The surface this binder covers on N-acetylmuramoyl-L-alanine amidase from Bacteroidales is mostly the exposed side of a helix, where nonpolar side chains lie among charged ones, together with part of a nearby strand. The binder is a 91-residue miniprotein that meets this surface with its fourth and fifth helices.

The target's sequence: MTYDNISSQYQNYRRIALIVVHCSATRADRSFPVEALRRCHVQERGFADIGYHFYITRDGITHVCRPIDHIGAHARCFNDHSIGVCYEGGLDEQGQPADTRTMEQKIALIALLRQLRLDYPEARIAGHNELSTNVHKACPCFKASREYKDL

The starting binder's sequence: GLEKFLRKAKRKLDKAKSDEERVRIYAAAASELLGISEEEVYRIVGSSDIRVVAARIAKAVKATDLSEKEMLAAAAIMIMQWLDAQRIARR

All structures and binding effects here are predicted by computer, and none has been measured in a laboratory. Each mutant is made from the best binder so far, the working design, and compared with it.

The binder's V61, in helix 4, rests against the target's M103. Does V61K affect binding? It seems to: predicted binding weakens sharply. The mutant cannot be placed reliably on the target, so there are no new contacts to inspect. A long, charged lysine is probably a poor substitute for a compact nonpolar group beside methionine.

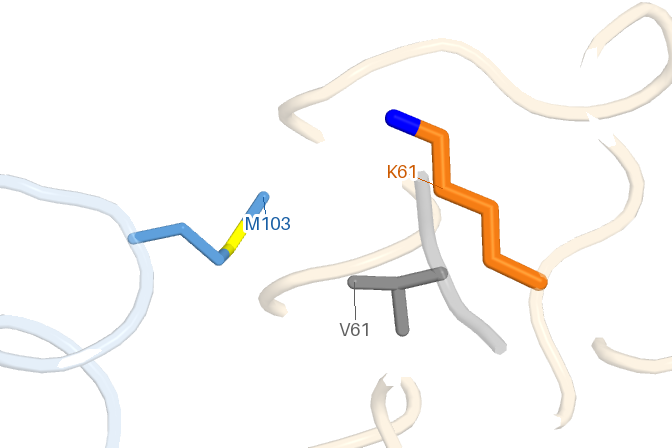
V61K beside the target's M103, with the old side chain gray, the new one orange and target residues blue. Here and below, any dashes link polar atoms that lie close in one sampled model; the text goes by what most predictions agree on, which may be fewer bonds.

Also in helix 4, A54 only grazes the target's I107. Is A54F worth synthesizing if we want tighter binding? Likely so: it is predicted to bind better, and it becomes the working design. The ring lies against the target's I107, A108 and A111, probably covering nonpolar surface that a methyl group cannot reach. Elsewhere, binder A76 meets target I110 and binder W82 meets target Y3, while binder I50 leaves A111.

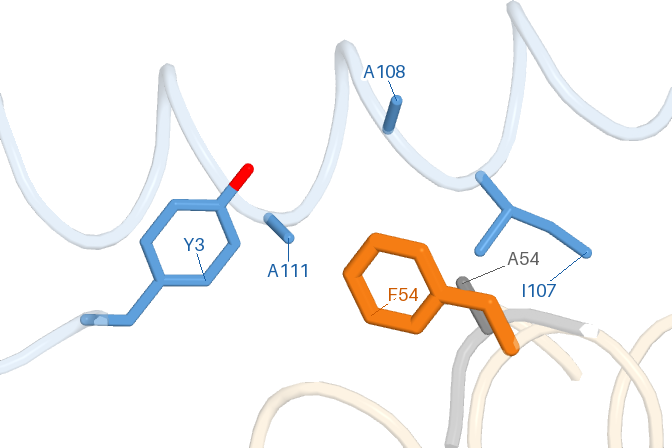
A54F with the target's Y3, I107, A108 and A111.

In helix 5, L72 leans on the target's K106. What does L72W do to binding strength? Computed strength falls steeply, and no dependable bound arrangement emerges. Tryptophan's double ring may be too bulky for the space leucine occupies.

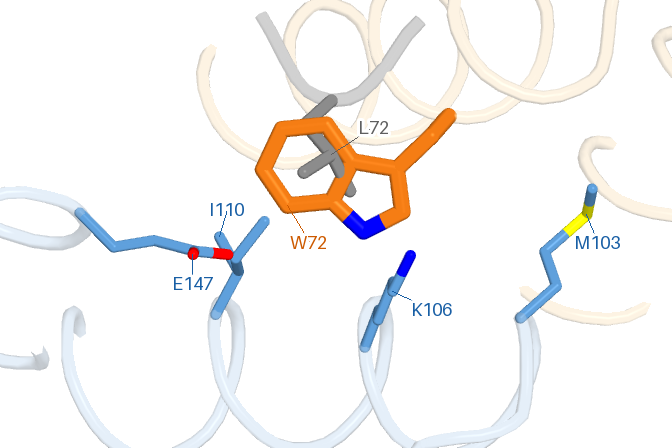
L72W with the target's M103, K106, I110 and E147.

Further along helix 5, I79 nestles among the target's I107, I110 and A111. Should we expect I79L to leave binding intact? The prediction is a large change for the worse, with no trustworthy placement of the binder. The two side chains are the same size and both nonpolar, so shape is the likely issue: isoleucine branches right beside the backbone, leucine one carbon further out.

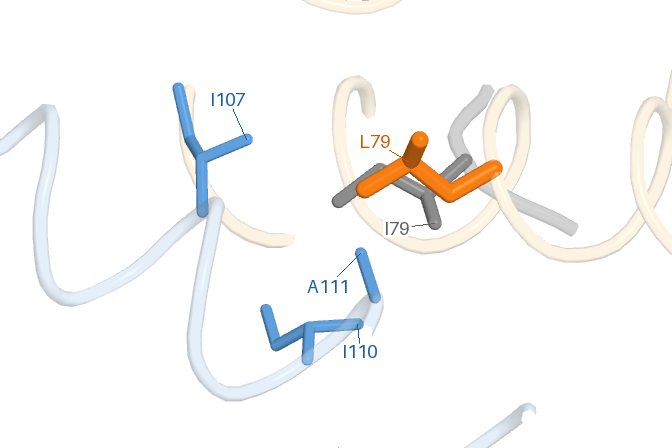
I79L with the target's I107, I110 and A111.

R51 in helix 4 brushes the target's I61, and A76 in helix 5 touches its I110. Does R51Q/A76D gain or lose affinity? It gains predicted affinity, and both mutations are carried forward. Q51 settles against I61, while D76 keeps the I110 contact and forms a salt bridge with the target's R114. Nearby contacts rearrange, with binder L72 reaching I110 and binder L83 leaving R114. The new charge pair is a plausible reason for the gain, but neither mutation is tested alone.

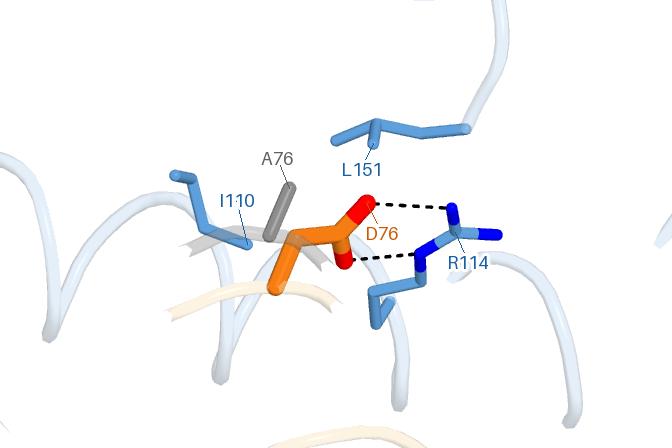
A76D with the target's I110, R114 and L151.

With D76 now touching the target's I110 and paired with its R114, does D76N make a difference? Apparently it does: modelled binding weakens. Asparagine still touches I110, but offers R114 a hydrogen bond in place of the salt bridge. Because the two side chains have nearly the same shape, this suggests that the negative charge itself helps. The working design keeps D76.

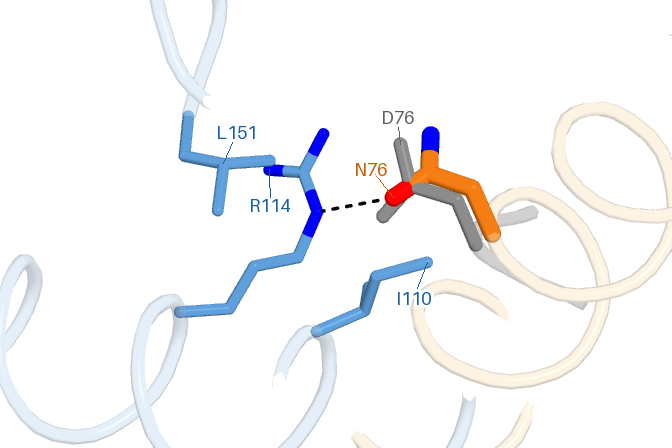
D76N with the target's I110, R114 and L151.

Back in helix 4, A58 sits against the target's E104. Would A58V be worth making for tighter binding? Probably yes: predicted binding improves, and the mutation joins the working design. Valine still touches E104, while binder F54 gains the target's G60 and E104 and gives up A111. Binder I57 and V61 ease away from target I107 and M103, respectively. The slightly larger side chain may seat the helix better, though this exchange of contacts points to no single cause.

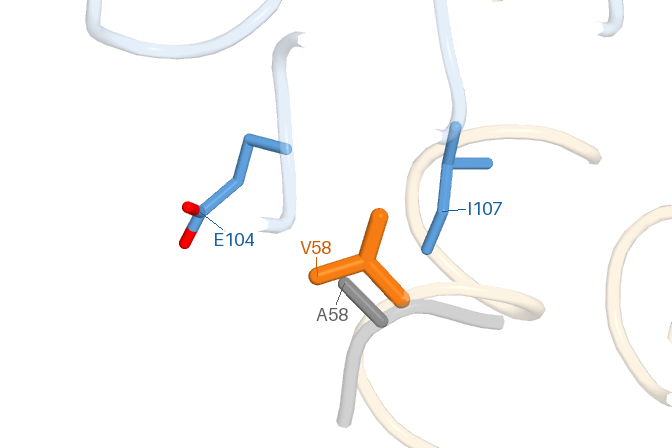
A58V with the target's E104 and I107.

L72 in helix 5 now touches the target's M103, K106 and I110. What is the impact of L72F? Predicted binding strength drops a long way. The ring keeps M103 and K106 but trades I110 for the target's I107. Binder E68 no longer nestles against M103 and K106, and binder R90 loses a salt bridge to target D4. As with tryptophan, an aromatic ring seems to fit poorly here and may displace its neighbors.

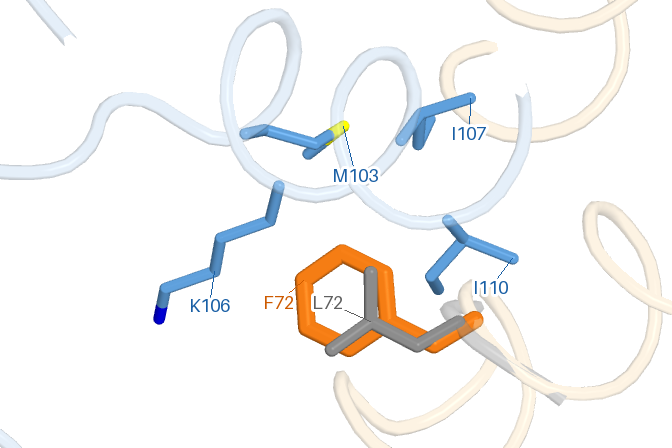
L72F with the target's M103, K106, I107 and I110.

In the same helix, D76 touches the target's I110 and pairs with R114, while I79 contacts both of these and A111. Will D76V/I79V preserve binding or change it? It is computed to change it greatly, for the worse. V76 touches I110 without the salt bridge, and V79 retains only A111. Lost charge and shorter reach could both contribute, and we cannot separate their shares.

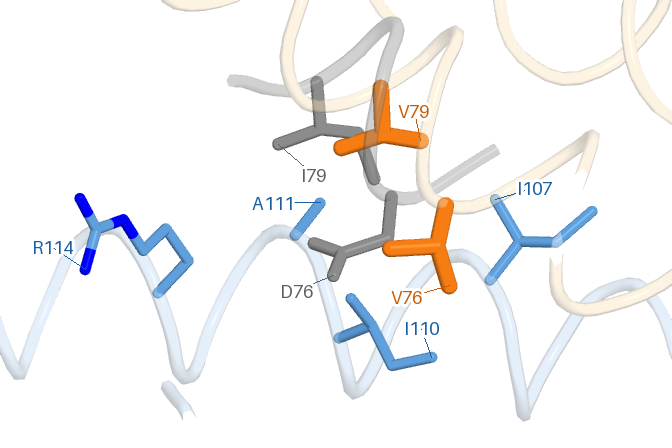
D76V/I79V with the target's I107, I110, A111 and R114.

One turn further on, L83 lies against the target's R114 and L118. Does L83K raise affinity or lower it? Predicted affinity is far lower. The lysine gives up both contacts for a hydrogen bond to the target's Q115, and the binder shifts on the surface. A positive charge is probably unwelcome beside arginine, and the hydrogen bond seems not to repay the lost nonpolar contact.

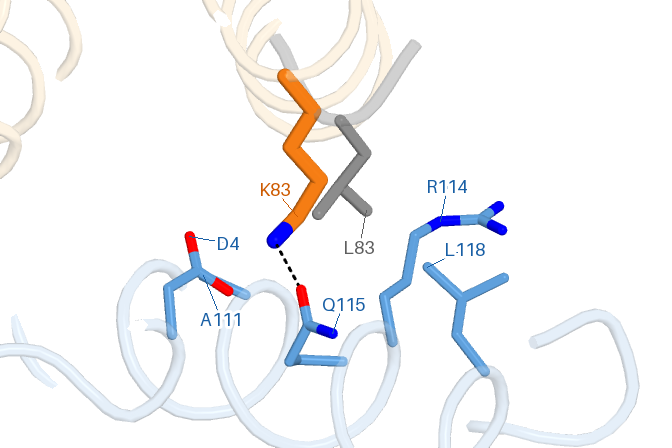
L83K with the target's D4, A111, R114, Q115 and L118.

Return to L72, set among the target's M103, K106 and I110. Does L72Y alter binding? It appears to: binding is predicted to weaken, though less severely than with the other rings. Like phenylalanine, tyrosine exchanges I110 for the target's I107, and here binder E68 and M71 both lose touch with M103. Leucine's shape again seems the better fit, but the contacts do not explain why tyrosine costs less.

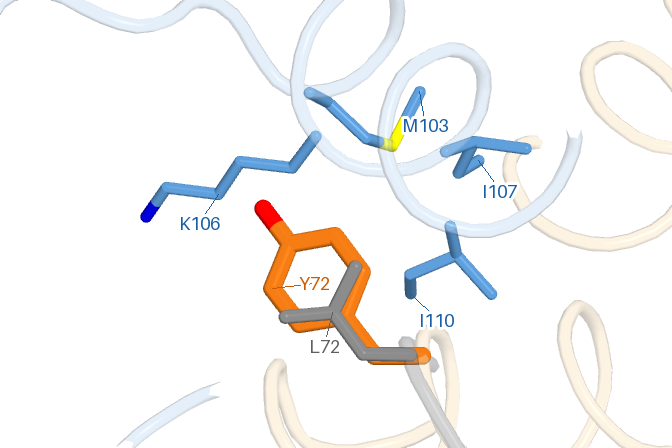
L72Y with the target's M103, K106, I107 and I110.

S48 sits in a binder loop and makes no lasting contact with the target. Is S48W worth synthesizing for a tighter grip? Probably not: predicted binding looks about the same, and serine stays. Tryptophan finds no steady partner either, presumably because it is too far from the target. Binder L83 loses its contact with target R114 and binder R90 its salt bridge to target D4, at no evident cost.

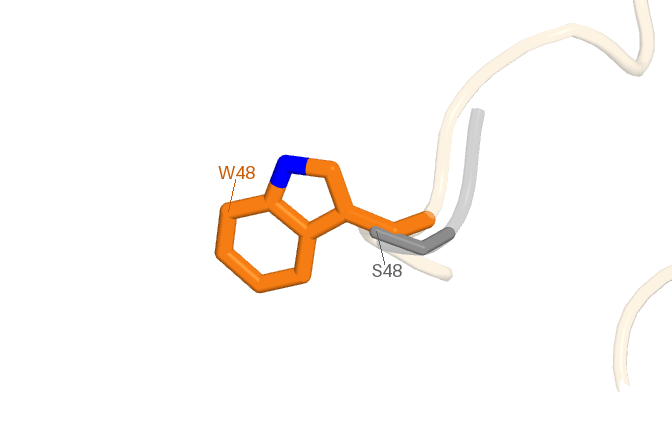
S48W, with no target residue near enough to be drawn.

Consider again D76, against the target's I110 and R114, and I79, against those two and A111. How does D76E/I79L affect binding strength? Modelled strength decreases greatly. Glutamate preserves both the I110 contact and the salt bridge, whereas leucine touches only A111. Since I79L was damaging alone in an earlier working design, it is the likelier culprit, although the effect of the longer acid remains unknown.

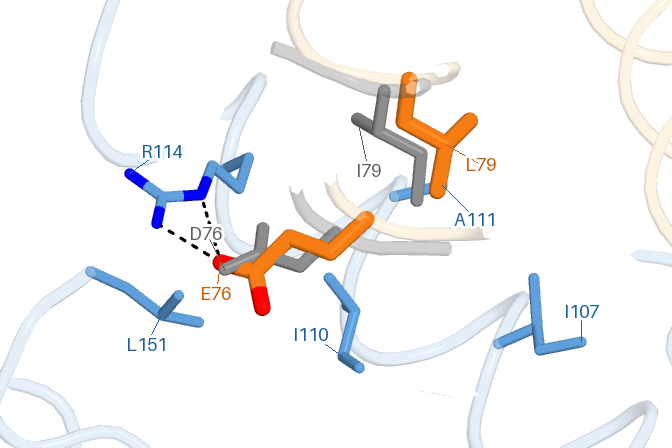
D76E/I79L with the target's I107, I110, A111, R114 and L151.

I57 in helix 4 just skims the target's I107, and M80 in helix 5 rests on its R114. Should binding survive I57W/M80Y unchanged? No, it is predicted to become much worse. W57 makes fuller contact with I107, and Y80 stays against R114 and adds a hydrogen bond to it, but binder D76 comes away from target I110. Two large rings may crowd the interface, though the contacts hardly account for so large a loss.

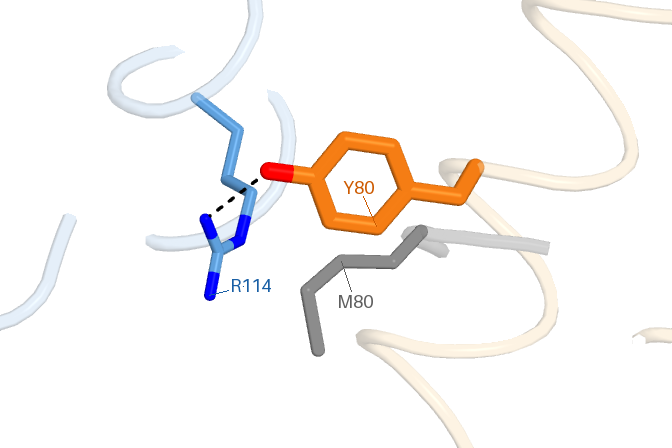
M80Y with the target's R114.

Now change only M80, which lies along the target's R114. Does M80Q gain or lose affinity? Neither: predicted affinity is about the same, and the working design keeps methionine. Glutamine touches R114 and hydrogen-bonds to it, while binder I79 loses that arginine and binder R90 loses its bridge to target D4. The position seems to tolerate a flexible polar side chain of similar size.

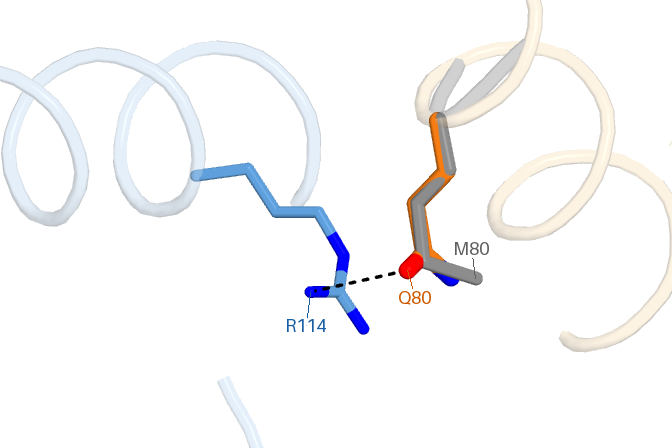
M80Q with the target's R114.

The best design overall carries R51Q/A54F/A58V/A76D. It is predicted to bind far better than the starting binder, and its interface is modelled with confidence.

Its sequence: GLEKFLRKAKRKLDKAKSDEERVRIYAAAASELLGISEEEVYRIVGSSDIQVVFARIVKAVKATDLSEKEMLAAADIMIMQWLDAQRIARR

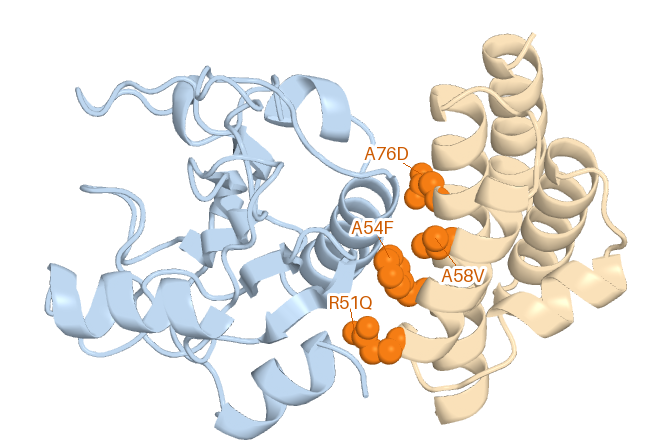
The whole final complex, with the target pale blue, the binder pale orange and the side chains that differ from the start as orange spheres.

So what does this target want from a binder? The predictions favor closely fitted nonpolar side chains along the target helix from M103 to L118. From binder helix 4, that means a phenylalanine ring at 54 over target I107 and A108, valine at 58, and valine rather than lysine at 61. From helix 5, it means leucine at 72, isoleucine at 79 and leucine at 83, supported by M71 and A75. Opposite charges border this core in the model: binder K62 pairs with target E104, binder E68 with target K106, and binder D76 with target R114, where the acid is favored over its neutral amide.

The predictions argue against aromatic rings at binder position 72, lysine at 61 or 83, altered branching at 79, and large rings at 57 and 80 together. Tryptophan at loop position 48 and glutamine at 80 are tolerated, but neither brings an expected gain in binding.